# Minibinder design against bacterial Dps

The target was the bacterial non-specific DNA-binding protein Dps.

Target sequence: MTTKNLIGLDKVASEAISVELNKLLANYQVLYMNTRGYHWNIKGEQFFELHVKFEEIYTDLQTKVDELAERILTVGHTPDHSFSRYLEQSEIKEHIQAYRGKECVSGLVEGFSILVKHQRSILEMAGESNDEGTAALMGDYIREQEKLLWMLNAYLH

Starting binder: DDDDDEVVARVFRFVLKRLKRNPGRSSLVVLRRFVEILQRHYPPSSNETIDKLLKRAEKLLKSGNVADIEEVIKILEEVVEILQ

The predicted pose of the binder on its target:
Amino acid sequence: MTTKNLIGLDKVASEAISVELNKLLANYQVLYMNTRGYHWNIKGEQFFELHVKFEEIYTDLQTKVDELAERILTVGHTPDHSFSRYLEQSEIKEHIQAYRGKECVSGLVEGFSILVKHQRSILEMAGESNDEGTAALMGDYIREQEKLLWMLNAYLH
Amino acid sequence: DDDDDEVVARVFRFVLKRLKRNPGRSSLVVLRRFVEILQRHYPPSSNETIDKLLKRAEKLLKSGNVADIEEVIKILEEVVEILQ
Repeated sequence: MTTKNLIGLDKVASEAISVELNKLLANYQVLYMNTRGYHWNIKGEQFFELHVKFEEIYTDLQTKVDELAERILTVGHTPDHSFSRYLEQSEIKEHIQAYRGKECVSGLVEGFSILVKHQRSILEMAGESNDEGTAALMGDYIREQEKLLWMLNAYLH
Repeated sequence: DDDDDEVVARVFRFVLKRLKRNPGRSSLVVLRRFVEILQRHYPPSSNETIDKLLKRAEKLLKSGNVADIEEVIKILEEVVEILQ
């Protein structure tokens, strides 16, 4: 009986990690759509800067959605591909009718705080099963998003 | 195998600890999937005690009641203790 998957990781542990990666994917998808909404609907002070920044953020989120989906596939499982499942699993709430910079940026701080917290949990979980690939991916996202949180917070204060 | 069970126990212990800190609607989906994983890996013939525990957790999860999350986590912690 083979206990290791294609990439040499424990099959049971990898499946548990894929469940957590799918929940993270759901959070990414909701934050991505919220951020596109911010980009479309932003009005008022600093419109040009915020319009560009929000596009930059959701473009990066879109790239990471694909990376997460492909990591799920790499560890041997199927990424969720249903809006209803994303809404069911996401801790990040849909954020509609946000039209002003502070509203939108506050939503991003809340969303990225959820992502960083969840990614730390997955990183530790991956460490328990020697899944250095997942841990490294989480570490890269955490580092980038902590820096982003500092910048978003600087805007709010 | 003992090494395999130990890795499984470490991973599940860690994630159950995190789920206890902030239980919510999304935890039900994760817990349901975890029970399914463990049932596949530990069929009834492998451990009768684990099988009974997992069946009880599965029954609690069918209701979709957020109030049952704490009990399901306790059941899965007991499974993890057996695997150590």

All structures and binding outcomes here are computational predictions, and none was measured.

## Round 1: I37R

I37R, in the binder's second helix, was predicted to destabilize the complex severely. Isoleucine had rested against target E15. Arginine could in principle pair with that glutamate, but the variant could not be placed reliably on the target, so the cause was uncertain. The starting design was kept.

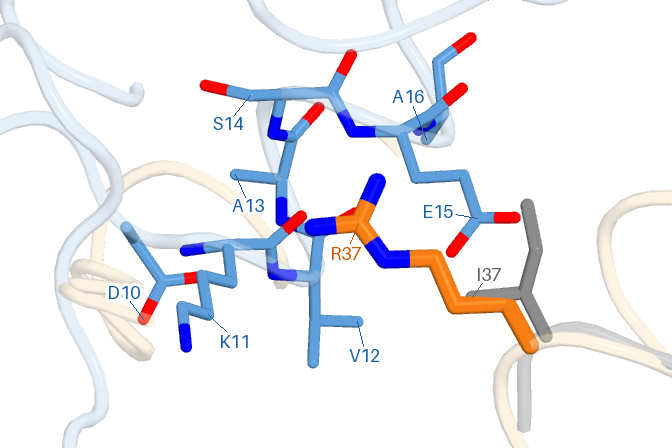
I37R, overlaid on the earlier design's pose near target V12, E15 and A16, with the old side chain gray, the new one orange and target residues blue. These views use one predicted model apiece and draw its polar contacts as dashes; a bond that most other predictions lack is treated as absent in the text.

## Round 2: S26T

Swapping S26T in the second helix gave a predicted gain. Like serine, threonine hydrogen-bonded to target K23 and touched Q89. Its extra methyl group may have improved the fit while preserving the hydroxyl. Elsewhere, binder H41 gained a hydrogen bond to target E15, and binder V15 lost contact with target E20. T26 was carried forward.

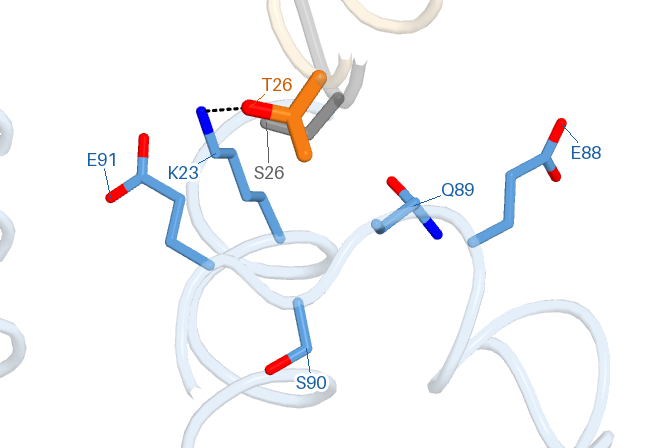
S26T beside target K23, E88, Q89, S90 and E91.

## Round 3: H41Y

H41Y made no appreciable predicted difference and was not kept. At this second-helix position, tyrosine reproduced histidine's contact with target V12 and hydrogen bond to E15, and also reached K11. Either polar ring apparently served.

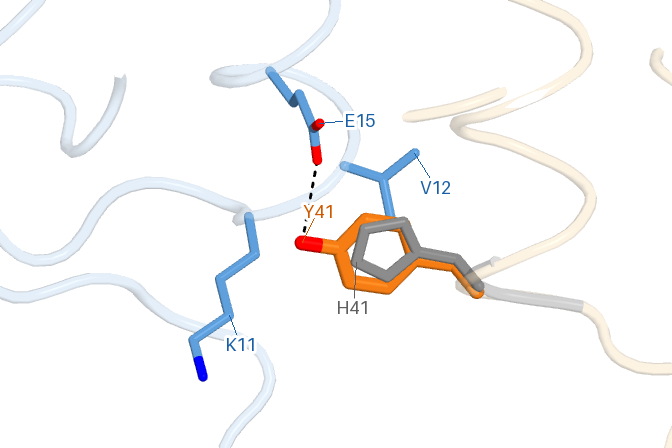
H41Y with target K11, V12 and E15.

## Round 4: I37F

I37F brought a large predicted loss and was discarded. Phenylalanine still touched target E15 and added V12, but binder D4 lost its contacts with target T3 and K4. Since arginine also fared badly here, the site may have had little room for anything larger than isoleucine.

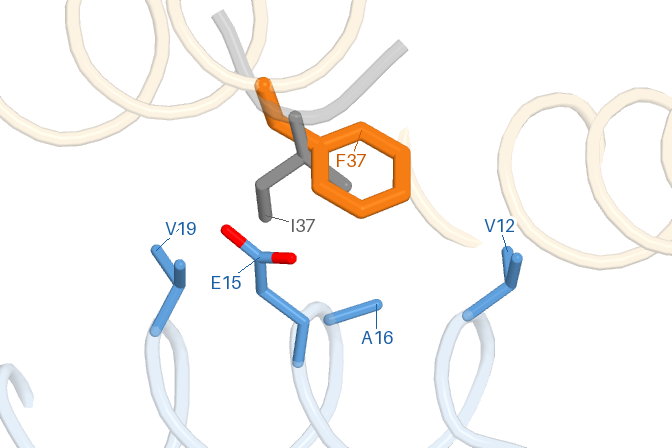
I37F among target V12, E15, A16 and V19.

## Round 5: F14L

In the first helix, F14L was predicted to be helpful. Leucine kept phenylalanine's contacts with target E124 and M125 and traded S121 for E128. Binder V15 now touched target E20 and M125, and binder R18 reached target H118, although binder V7 and V11 lost some contacts. The smaller side chain may have let the helix settle more favorably. The best design so far now carried S26T+F14L.

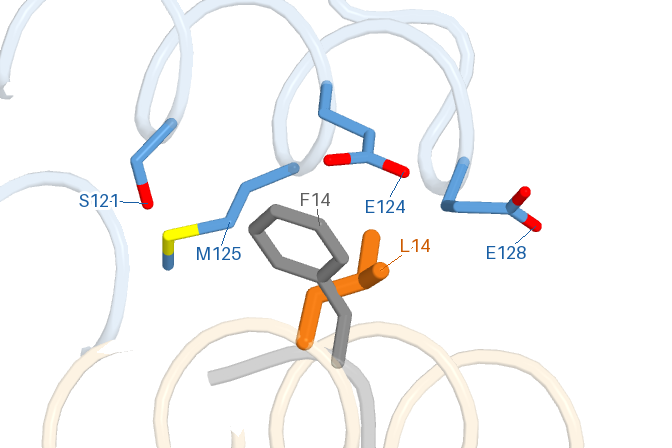
F14L facing target S121, E124, M125 and E128.

## Round 6: R18M

The predictions showed a loss for R18M, so arginine stayed. It had formed a salt bridge with target E20 and leaned against H118, whereas methionine only touched E20. Removing the positive charge beside that glutamate was the likely cost.

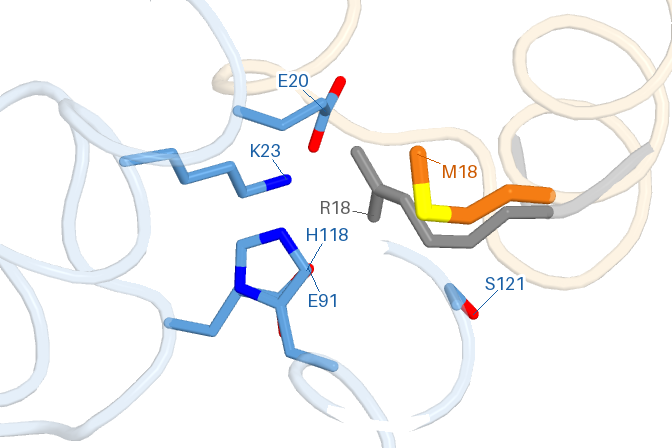
R18M near target E20, K23, E91, H118 and S121.

## Round 7: D3E

D3E was predicted to be harmless, with no benefit, and was dropped. Neither acidic side chain made a lasting target contact from the start of the first helix, which probably explained why the added length mattered little.

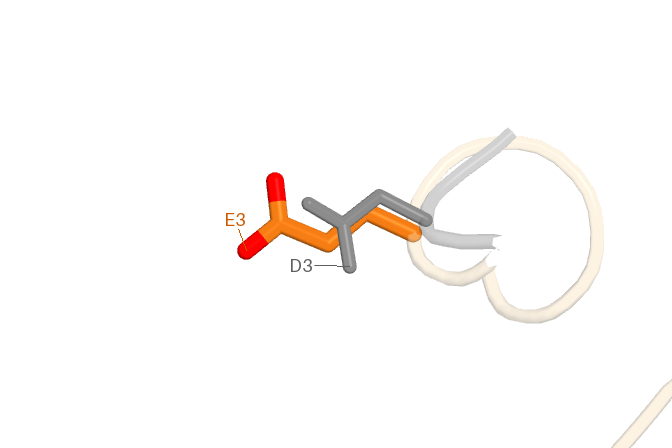
D3E, with no target residue close enough to be drawn.

## Round 8: D4Q

With D4Q, predicted stability was essentially unchanged. Aspartate had hydrogen-bonded to target T3 while sitting near the like-charged D10. Glutamine touched both and hydrogen-bonded to D10 instead. Relief of the repulsion may have offset the lost T3 bond. D4 was retained.

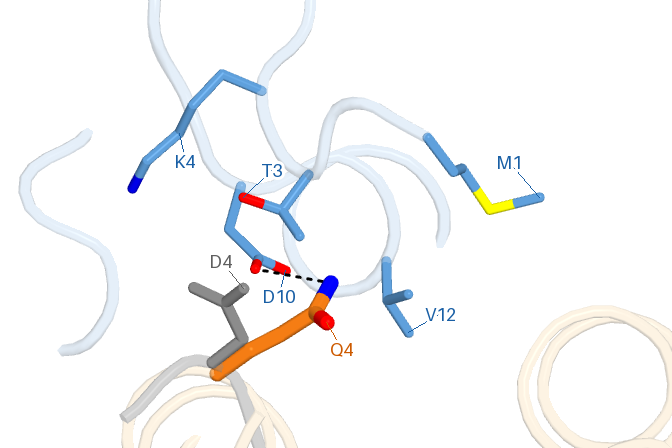
D4Q with target M1, T3, K4, D10 and V12.

## Round 9: R33A

R33A, in the second helix, came out neutral in the predictions and was not adopted. Arginine had touched target V19 and formed a salt bridge with D80, but also lay near the positive R85. Alanine kept only the V19 contact, suggesting that the attraction and repulsion had roughly cancelled.

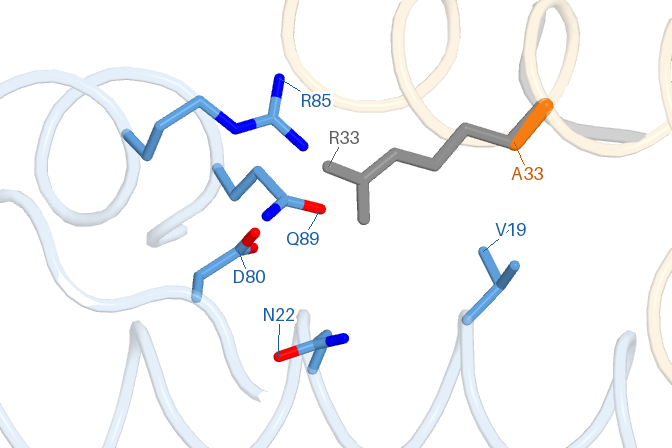
R33A near target V19, N22, D80, R85 and Q89.

## Round 10: F34Y

F34Y was predicted to be harmful and was set aside. The ring still lay against target A16 and V19, and its new hydroxyl hydrogen-bonded to E20. However, binder V15 lost contact with target E20, and binder R18 with target H118. The hydroxyl may have disturbed its neighbors, or cost more to bury than its bond repaid.

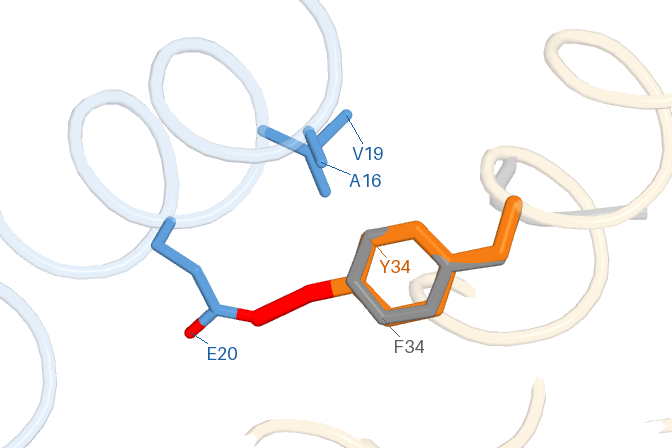
F34Y against target A16, V19 and E20.

## Round 11: R33E

Reversing the charge with R33E produced neither a predicted gain nor a loss. Glutamate kept the contact with target V19 and formed a salt bridge with R85 in place of arginine's with D80. Together with the alanine result, this suggested that charge mattered little here. R33 remained.

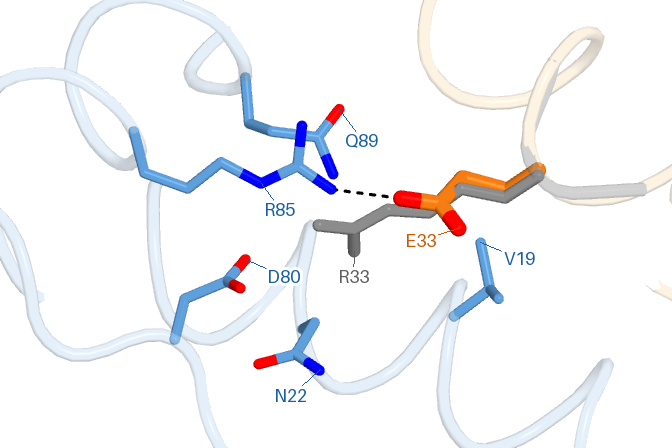
R33E with target V19, N22, D80, R85 and Q89.

## Round 12: V15I

V15I, in the first helix, was predicted to stabilize the complex. Valine had touched target E20 and M125, and isoleucine extended to A16 as well, probably filling a small, mostly nonpolar gap. Binder T26 also reached target S90 and binder F34 reached target E20, while binder V11 lost target M125. The best design so far became S26T+F14L+V15I.

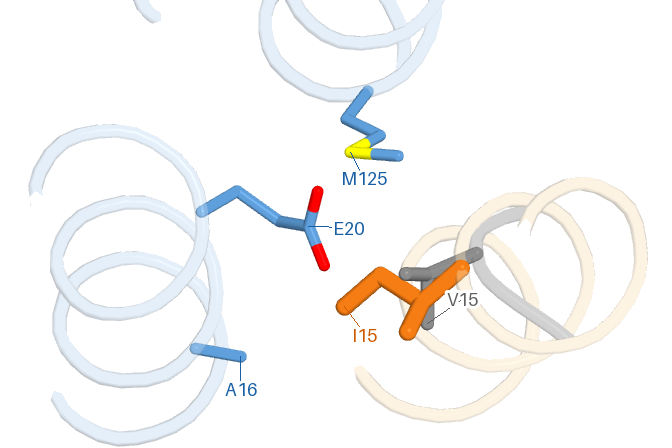
V15I among target A16, E20 and M125.

## Round 13: F34L

F34L left the predicted outcome about level and was not kept. Phenylalanine had covered target A16, V19 and E20, while leucine only grazed A16. Binder I37 gained a contact with target A16 and may have compensated. Given the tyrosine result, nonpolar character seemed more important here than a ring.

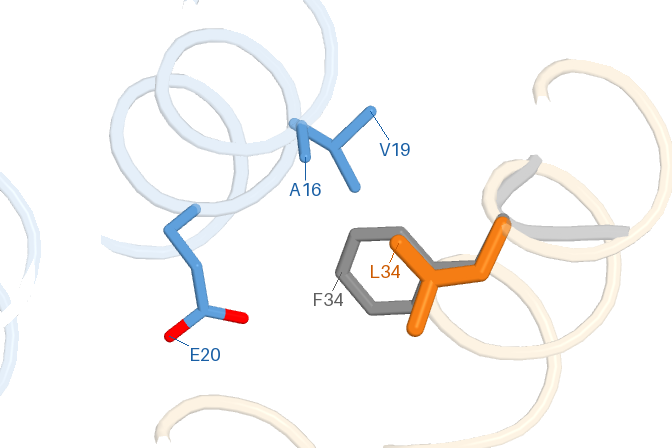
F34L beside target A16, V19 and E20.

## Round 14: V7I

No meaningful change was predicted for V7I, and valine stayed. Both side chains rested against target S129 from early in the first helix, so the extra carbon found no new partner.

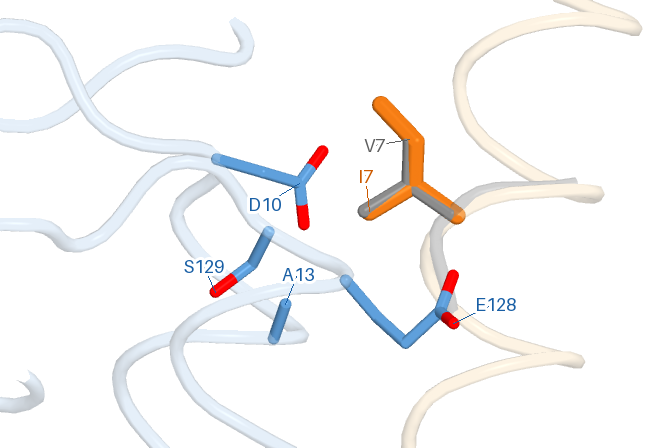
V7I near target D10, A13, E128 and S129.

## Round 15: I15K

A large predicted loss followed I15K, which was discarded. Lysine still touched target E20 and M125 and formed a salt bridge with E20, but it lost A16 and sat near the positive K23. Binder R18 lost its own salt bridge to target E20, and binder L14 lost target M125. Lysine probably competed with R18 while placing a charge where a hydrophobic side chain fitted better.

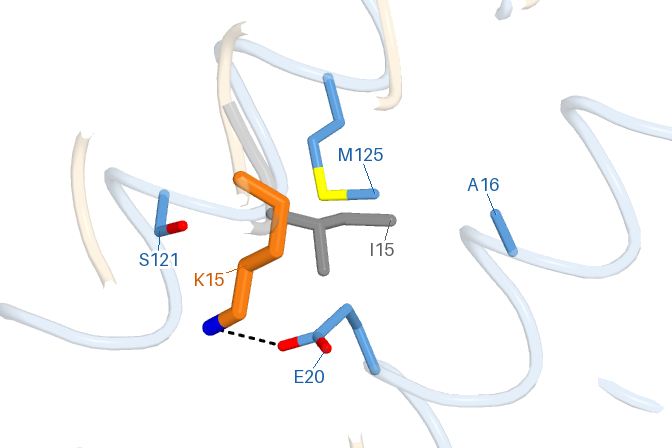
I15K with target A16, E20, S121 and M125.

## Round 16: R40K

R40K was predicted to be harmless but no improvement, and was not adopted. Lysine preserved the second helix's salt bridge to target E15, so either positive side chain appeared adequate. Binder I15 lost contact with target A16 and E20, without an evident penalty.

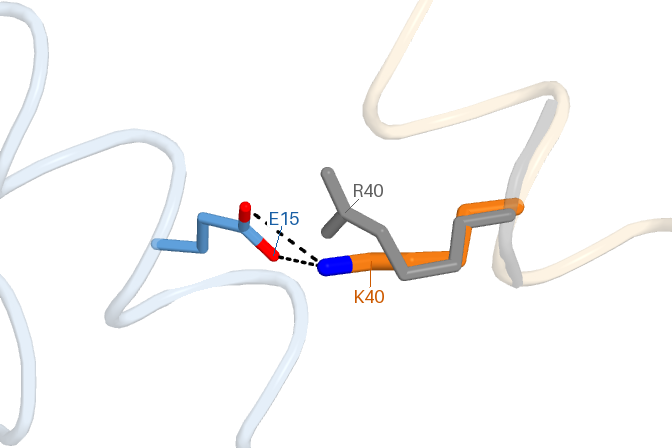
R40K beside target E15.

## Final design and what Dps favors

The best design overall carried S26T+F14L+V15I. It showed a large predicted gain over the start, with a confidently modelled interface.

Final binder: DDDDDEVVARVFRLILKRLKRNPGRTSLVVLRRFVEILQRHYPPSSNETIDKLLKRAEKLLKSGNVADIEEVIKILEEVVEILQ

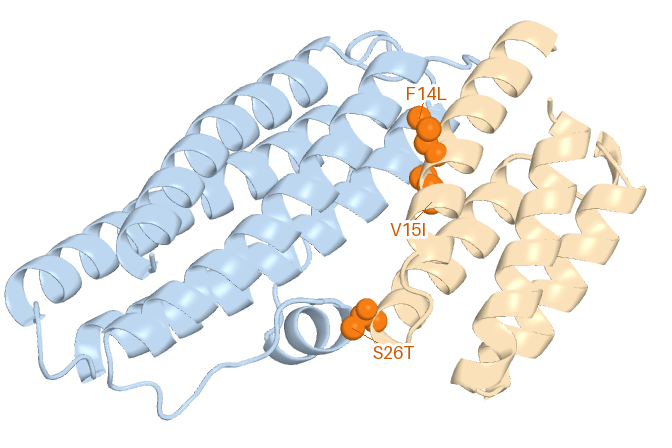
The final complex, with the target pale blue, the binder pale orange and the side chains that differ from the start as orange spheres.

The predictions favored a nonpolar center contributed by two binder helices. In the first, leucine at 14 lay against target E124 and M125, and isoleucine at 15 against A16, E20 and M125. In the second, phenylalanine at 34 covered target A16, V19 and E20, with leucine also tolerated, and isoleucine was preferred at 37 beside target E15. Binder V8, V11, F12, V29 and V30 added contacts but were never varied.

Around that center, the predictions favored arginine at binder position 18, paired with target E20 and E91, and threonine at 26, hydrogen-bonded to target K23. Either arginine or lysine served at 40, opposite target E15. Binder R10 formed a salt bridge with target E128 but went untested. Binder positions 3, 4, 7, 33 and 41 tolerated the swaps tried without gaining from them.

The predictions argued against the larger arginine or phenylalanine at 37, a positive charge at 15, a ring hydroxyl at 34 and removal of the charge at 18. A new hydrogen bond or salt bridge was no assurance of a predicted gain, and all three helpful swaps were modest changes of shape that preserved polarity.